Engineer: The binder covers a helical face and neighboring loops of a phage-related protein from Pseudomonadota, a surface that mixes charged and hydrophobic side chains.

The target is: MNEKPIDWRGSSLRDIKNNDIFTPSARKEAGHQLSQVQVGLELDDWKPFDIVGPGTKEIRINLGDGWFRVMYVAKFPEAVYVLHCFKKKTTSTSNHDKEITATRYKALIQERSKK

The starting minibinder is: HISEEDRKILNILLKLAKKGIKEINKYIENNPESQELSAPPGQIYYKLRIFAKLAKKALNPKATPEEYEKYVDFMANLSFKIVALIKIVLQ

Co-folded model of the target and the binder:
Amino acid sequence: MNEKPIDWRGSSLRDIKNNDIFTPSARKEAGHQLSQVQVGLELDDWKPFDIVGPGTKEIRINLGDGWFRVMYVAKFPEAVYVLHCFKKKTTSTSNHDKEITATRYKALIQERSKK
Amino acid sequence: HISEEDRKILNILLKLAKKGIKEINKYIENNPESQELSAPPGQIYYKLRIFAKLAKKALNPKATPEEYEKYVDFMANLSFKIVALIKIVLQ
């Protein structure tokens, strides 16, 4: 088993590192979940999120200090692509977060097709 | 159809990994700079958790010989990566 690198799209790395968005406990768990994805292990608590782009998946982190989401694509052989990291304000994912993820998915696909 | 000896060794490794996970987690919780995703203490923590998960999978009697070999091989790979991270932390 080889470990795929993470390719952080847009502001996703800055967002997950920002304590105003991800608490330290949520970041620690997100890191563990992403490490499993990097080595091809199946996560126990993921959801497909194909509406923003085929193969997009959602890591779900529900803690006492909030509900956190990491949107990623792992189907490509070269990397795990992290599209968007956010804290939910409600039980449903906002249109804003869906639009960010979809925009970055489209940009990723365009970038990959030029090579 | 792993040997009794191999099973004993895997259980020892699992116990050691669990102790390491607990202690490194305490360090990370008390040291905010270590909470960076790329920080060596965090990377050690993630790799130990995966190592423990693979040890549990290798101990599962339902694992095929091919699965068992893959789990143990990856545990060995993680061990090399953990040692490299430890060298960075202890400089």

Analyst: The structures and binding effects here are all computed estimates that still need testing by experiment.

Engineer: What does G42M+Y46F do?

Analyst: In the binder's second helix, Gly42 has no steady contact, while Tyr46 lies against target Lys28, Gly31, His32 and Ser35. Predicted binding is much stronger, making this the best design so far. Met42 reaches target Lys28, and Phe46 keeps the tyrosine's partners. Covering the lysine's hydrocarbon stem may help, as may shedding a hydroxyl, but neither mutation is isolated.

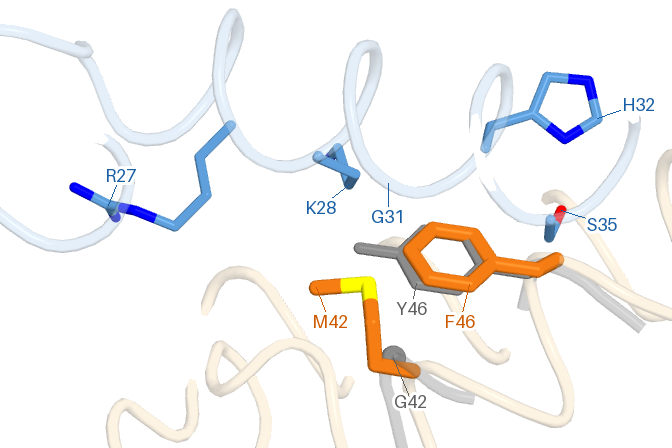
G42M+Y46F near target Lys28, Gly31, His32 and Ser35, with old side chains gray, new ones orange and target residues blue. Dashes in these pictures mark polar contacts in a single prediction; only those that persist from model to model count as bonds in the text.

Engineer: And adding K53R+F74M?

Analyst: Lys53, in helix two, hydrogen-bonds to target Gln36 and the Glu42 backbone and forms a salt bridge with Asp44. Phe74, in helix three, touches target Met1, Val39 and Leu41. Computed binding goes up, so both mutations carry forward. Those contacts persist, Arg53 and binder Leu54 settle against target Leu41, and binder Ile50 reaches target Val39, suggesting a closer fit across this patch.

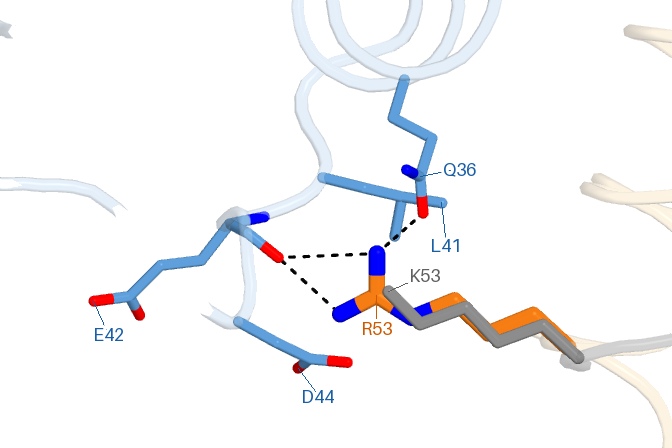
K53R beside target Gln36, Leu41, Glu42 and Asp44.

Engineer: What about L37Y+L78R?

Analyst: Leu37, in a binder loop, nestles against target Trp8, Ile16 and Arg27; Leu78, in helix three, meets target Met1. Predicted affinity falls sharply against the best design so far. Tyr37 keeps target Trp8 but trades the others for Gly31. Arg78 pairs with target Glu3, while Arg53 loses target Asp44. Tyrosine may fit the leucine's site poorly, though either mutation could be responsible.

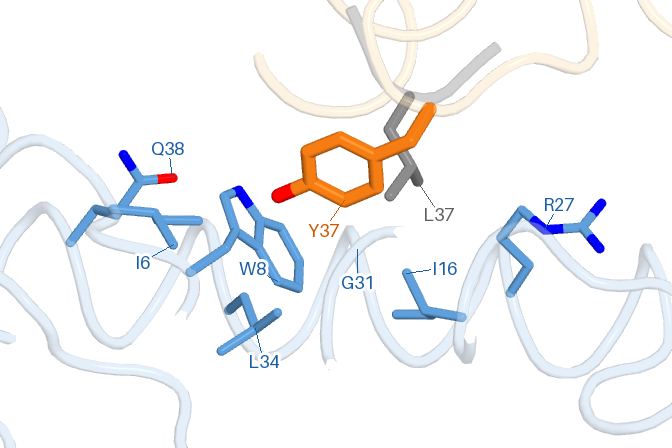
L37Y among target Trp8, Ile16, Arg27 and Gly31.

Engineer: How does L37K+L54R fare?

Analyst: This replaces the same loop leucine and helix two's Leu54, which rests on target Leu41. Computed binding goes down steeply. The mutant cannot be placed reliably, so its contacts are unknown, but putting charges against hydrophobic surfaces is a plausible cost.

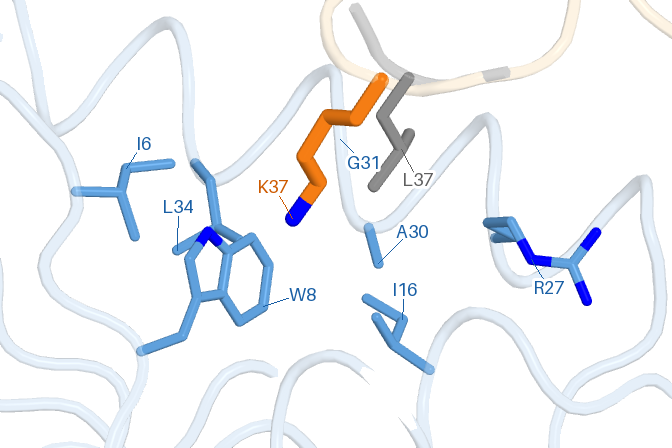
L37K laid onto the earlier design's pose, near target Trp8, Ile16 and Arg27.

Engineer: And M42D+R49S?

Analyst: Met42 covers target Lys28, and Arg49, further along helix two, forms a salt bridge with target Glu29 and a hydrogen bond with His32. The pair is predicted to destabilize the complex greatly. Asp42 finds no lasting partner and Ser49 only grazes target His32, so both are probably too short.

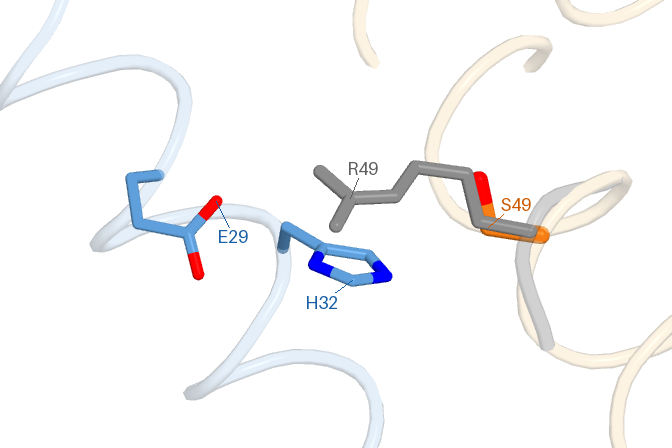
R49S beside target Glu29 and His32.

Engineer: What happens with F46P+N77R+K81L?

Analyst: Phe46 lies along the target helix. In binder helix three, Asn77 touches target Met1 and Lys81 pairs with target Glu3. Predicted binding is far weaker. Pro46 retains only target His32 and Ser35, Arg77 stays on Met1, and Leu81 makes no steady contact. Binder Glu36 also loses its bridge to target Lys17. Beyond these losses, proline may distort helix two.

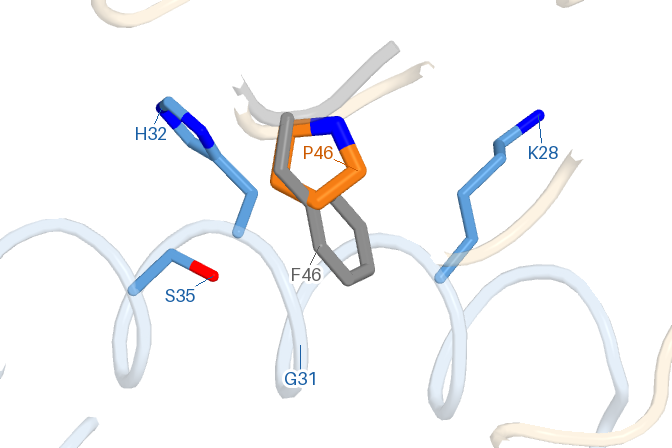
F46P facing target Lys28, Gly31, His32 and Ser35.

Engineer: What of R53F+M74L?

Analyst: Arg53 engages target Gln36, Leu41, Glu42 and Asp44, while Met74 spans target Met1, Val39 and Leu41. Predicted affinity falls. Phe53 keeps just Leu41, and Leu74 just Met1. A phenyl ring cannot supply arginine's hydrogen bonds, and leucine may lack methionine's reach.

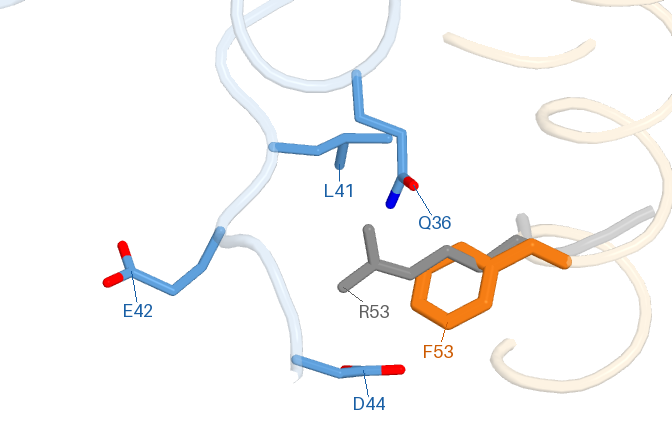
R53F near target Gln36, Leu41, Glu42 and Asp44.

Engineer: And R49Y+N77V?

Analyst: Arg49 holds target Glu29 and His32, and Asn77 sits by target Met1. Computed binding goes down. The replacements still touch His32 and Met1, respectively, but the arginine's polar bonds disappear, a likely cost. Salt bridges from binder Glu29 to target Lys28 and from binder Arg53 to target Asp44 also go.

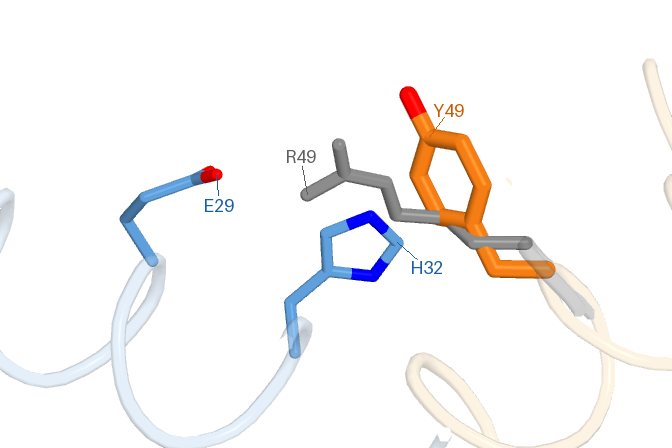
R49Y with target Glu29 and His32.

Engineer: How about Y45M+N77M?

Analyst: Tyr45, in helix two, leans on target Lys28, and Asn77 on target Met1. For this mutant, predicted binding is weaker. Both methionines keep those partners, but binder Asn25 and Glu29 lose their polar bonds to Lys28. Perhaps the tyrosine ring helps position that lysine.

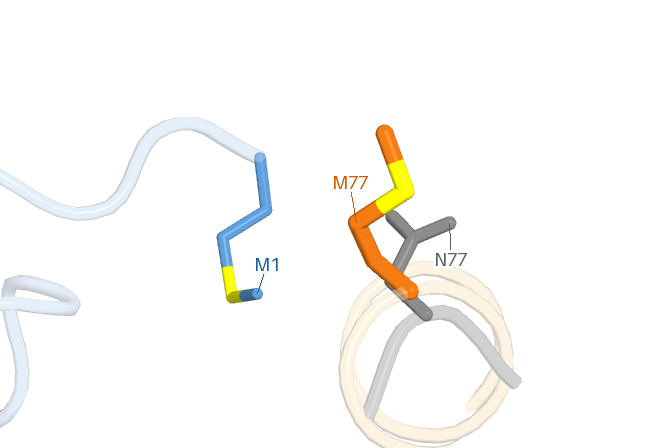
N77M beside target Met1.

Engineer: What does M42W+L78P do?

Analyst: Met42 contacts target Lys28, and Leu78 target Met1. The change is predicted to destabilize the complex. Trp42 adds target Arg27, but Pro78 loses Met1 and may disturb helix three. Binder Phe46, Lys47 and Ile50 also lose target Lys28, Glu3 and Val39, respectively, suggesting a shifted fit.

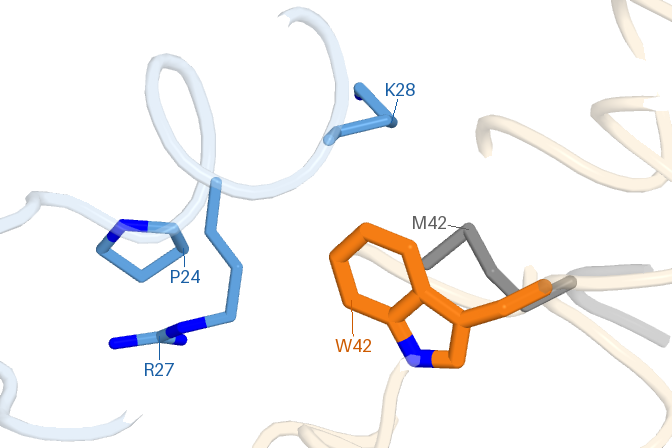
M42W near target Pro24, Arg27 and Lys28.

Engineer: And L37Y+I50Q+L54F?

Analyst: Leu37 occupies the site by target Trp8. In helix two, Ile50 covers target Ser35, Gln36 and Val39, and Leu54 meets target Leu41. Predicted affinity falls a long way. No dependable arrangement emerges, so contacts cannot explain it, though replacing these aliphatic side chains together may spoil the fit.

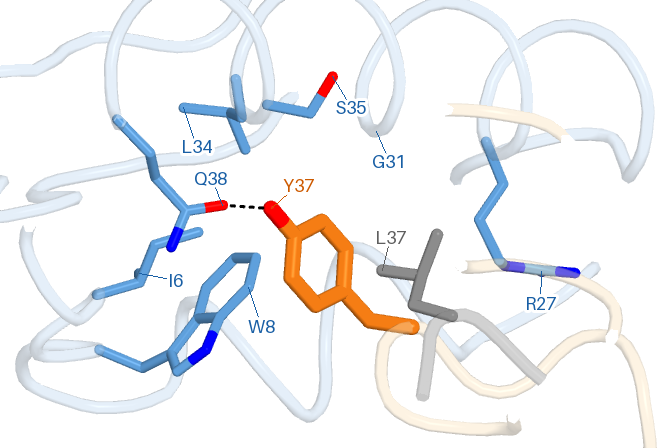
L37Y near target Trp8, Arg27, Gly31 and Leu34.

Engineer: What about R49N+R53L?

Analyst: These arginines bridge to target Glu29 and Asp44 and donate hydrogen bonds nearby. Predicted binding is weaker. Asn49 touches only target His32, and Leu53 only target Gln36, while binder Glu29 and Lys81 lose their salt bridges too. This acidic stretch probably prefers long, positive side chains.

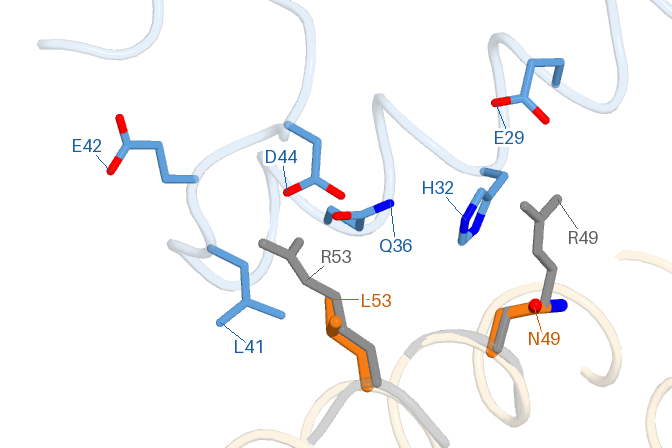
R49N+R53L facing target Glu29, His32, Gln36 and Asp44.

Engineer: And Q35R+R49H+R53H?

Analyst: The same arginines change, along with the binder's loop residue Gln35, which skims target Pro24. Computed binding goes down sharply. Arg35 has no stable partner, His49 keeps target His32, and His53 merely brushes target Leu41. Histidine is shorter and mostly neutral, so it likely cannot replace the salt bridges.

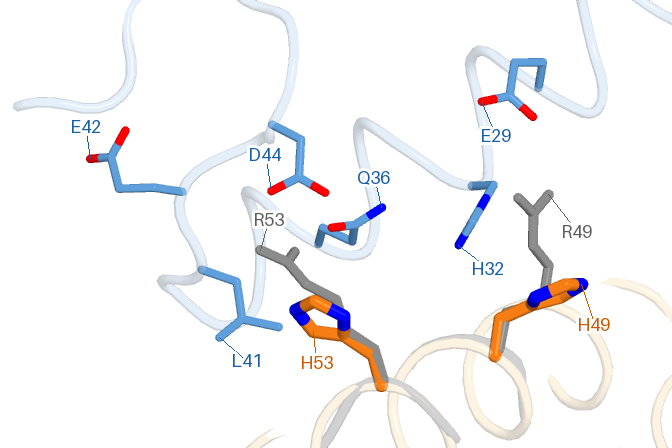
R49H+R53H facing target Glu29, His32, Leu41 and Asp44.

Engineer: How does N25D+Y45D fare?

Analyst: Asn25, in helix one, hydrogen-bonds to target Lys28, which Tyr45 also flanks. Predicted affinity falls. Asp25 gains a salt bridge to that lysine, but Asp45 hardly reaches it and binder Glu29 lets go. Binder Arg49 leaves target Glu29 and sits near the likewise positive Lys28. The added acids seem to disrupt existing pairings.

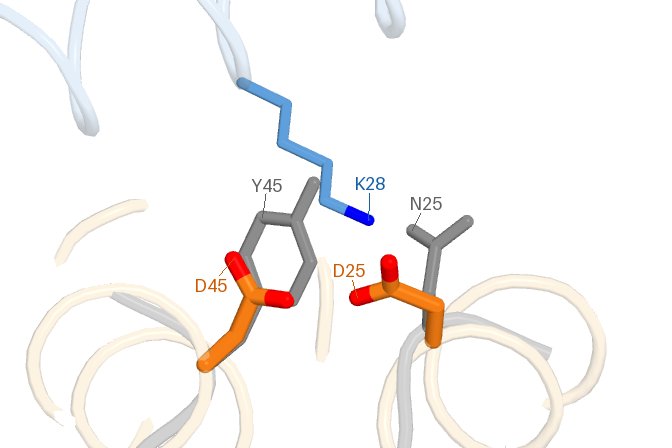
N25D+Y45D around target Lys28.

Engineer: What happens with R53K+L78I?

Analyst: Arg53 contacts target Gln36, Leu41, Glu42 and Asp44, and Leu78 touches target Met1. Computed binding is essentially unchanged, so the best design so far stands. Lys53 preserves the polar bonds without the packing, and Ile78 just grazes target Val39. A long, positive donor appears to be the main need at binder position 53.

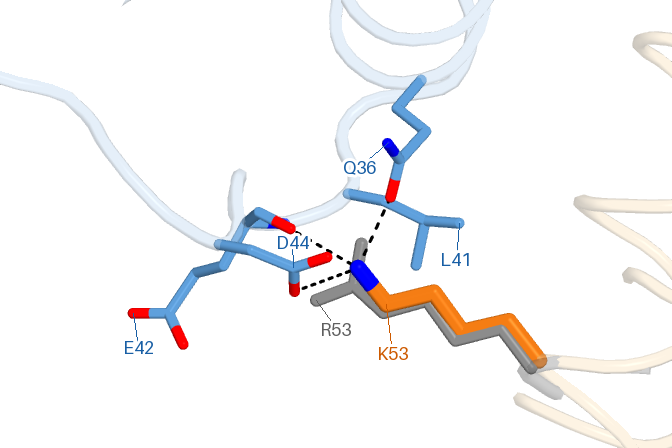
R53K beside target Gln36, Leu41, Glu42 and Asp44.

Engineer: And E29D+K57M+N77S?

Analyst: Binder Glu29, in helix one, pairs with target Lys28; Lys57, in helix two, has no steady contact; Asn77 touches target Met1. Predicted affinity rises, and this becomes the best design so far. Asp29 and Ser77 keep the same partners, Met57 lightly brushes target Leu41, and Arg53 loses its bridge to target Asp44. These contacts do not explain the gain.

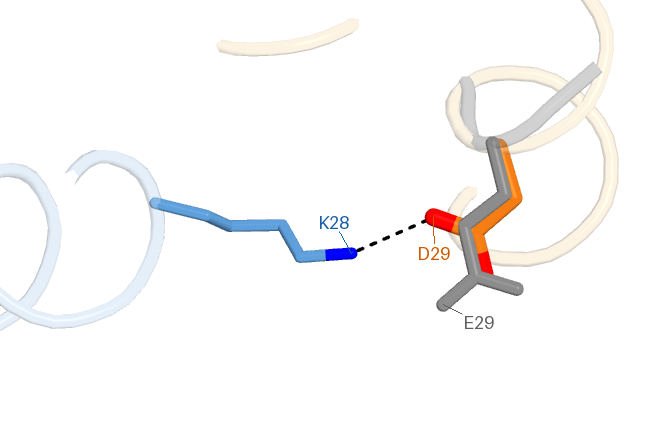
The binder's E29D beside target Lys28.

Engineer: What does E36L+F46W do on that background?

Analyst: Glu36, in the binder loop, only skims target Lys17, while Phe46 spans target Lys28, Gly31, His32 and Ser35. Computed binding goes down. Leu36 has no lasting contact. Trp46 hydrogen-bonds to the target's Lys28 backbone but rests only against Gly31 and His32, and binder Leu37 loses target Ile16. The larger ring may sit less snugly.

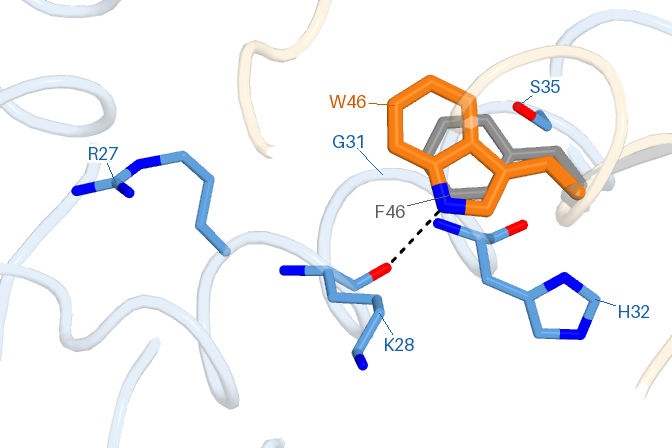
F46W near target Lys28, Gly31, His32 and Ser35.

Engineer: And N25Q+E36W+S77M?

Analyst: Asn25 hydrogen-bonds to target Lys28, Glu36 lies at the edge of target Lys17, and Ser77 meets target Met1. Together they are predicted to destabilize the complex. Trp36 lies against Lys17 and Met77 keeps Met1, but Gln25 loses the hydrogen bond, which may outweigh the added packing.

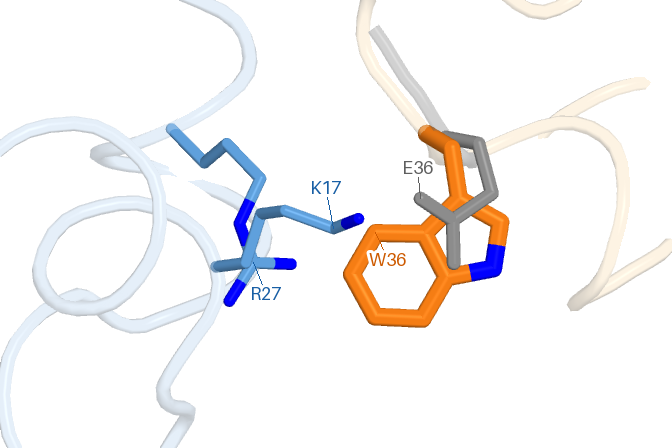
E36W near target Lys17 and Arg27.

Engineer: Which design is best overall?

Analyst: The one carrying E29D+G42M+Y46F+K53R+K57M+F74M+N77S, whose predicted binding is much stronger than the starting design's.

Its sequence is: HISEEDRKILNILLKLAKKGIKEINKYIDNNPESQELSAPPMQIYFKLRIFARLAKMALNPKATPEEYEKYVDMMASLSFKIVALIKIVLQ

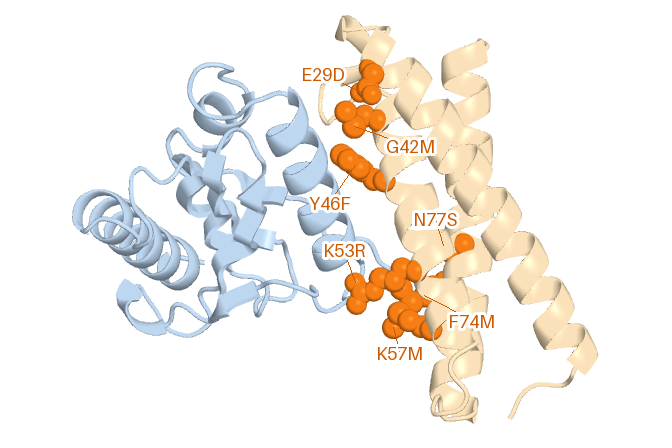
The whole final complex, with the target pale blue, the binder pale orange and side chains that differ from the start as orange spheres.

Engineer: What does this target want from a binder?

Analyst: The predictions favor hydrophobic contacts bordered by well-placed polar ones. The binder's Leu37 fits against target Trp8, Ile16 and Arg27, and its Phe46 lays a ring over target Gly31 and His32. Binder Ile50, Leu54, Met74 and Leu78 offer nonpolar side chains to the patch around target Met1, Val39 and Leu41.

They also favor surrounding target Lys28, with binder Met42 and Tyr45 for packing, Asn25 for a hydrogen bond and Asp29 for a salt bridge. Long, positive side chains suit binder position 49, facing target Glu29 and His32, and position 53, facing target Gln36 and the Glu42 backbone. Binder Lys47 and Lys81 pair with target Glu3.

Because the mutations come in groups, individual preferences remain inferences. On that basis, the predictions favor avoiding charges or aromatic rings at binder positions 37 and 54, uncharged replacements at 49 and 53, aspartate at 42 or 45, and proline within the contacting helices.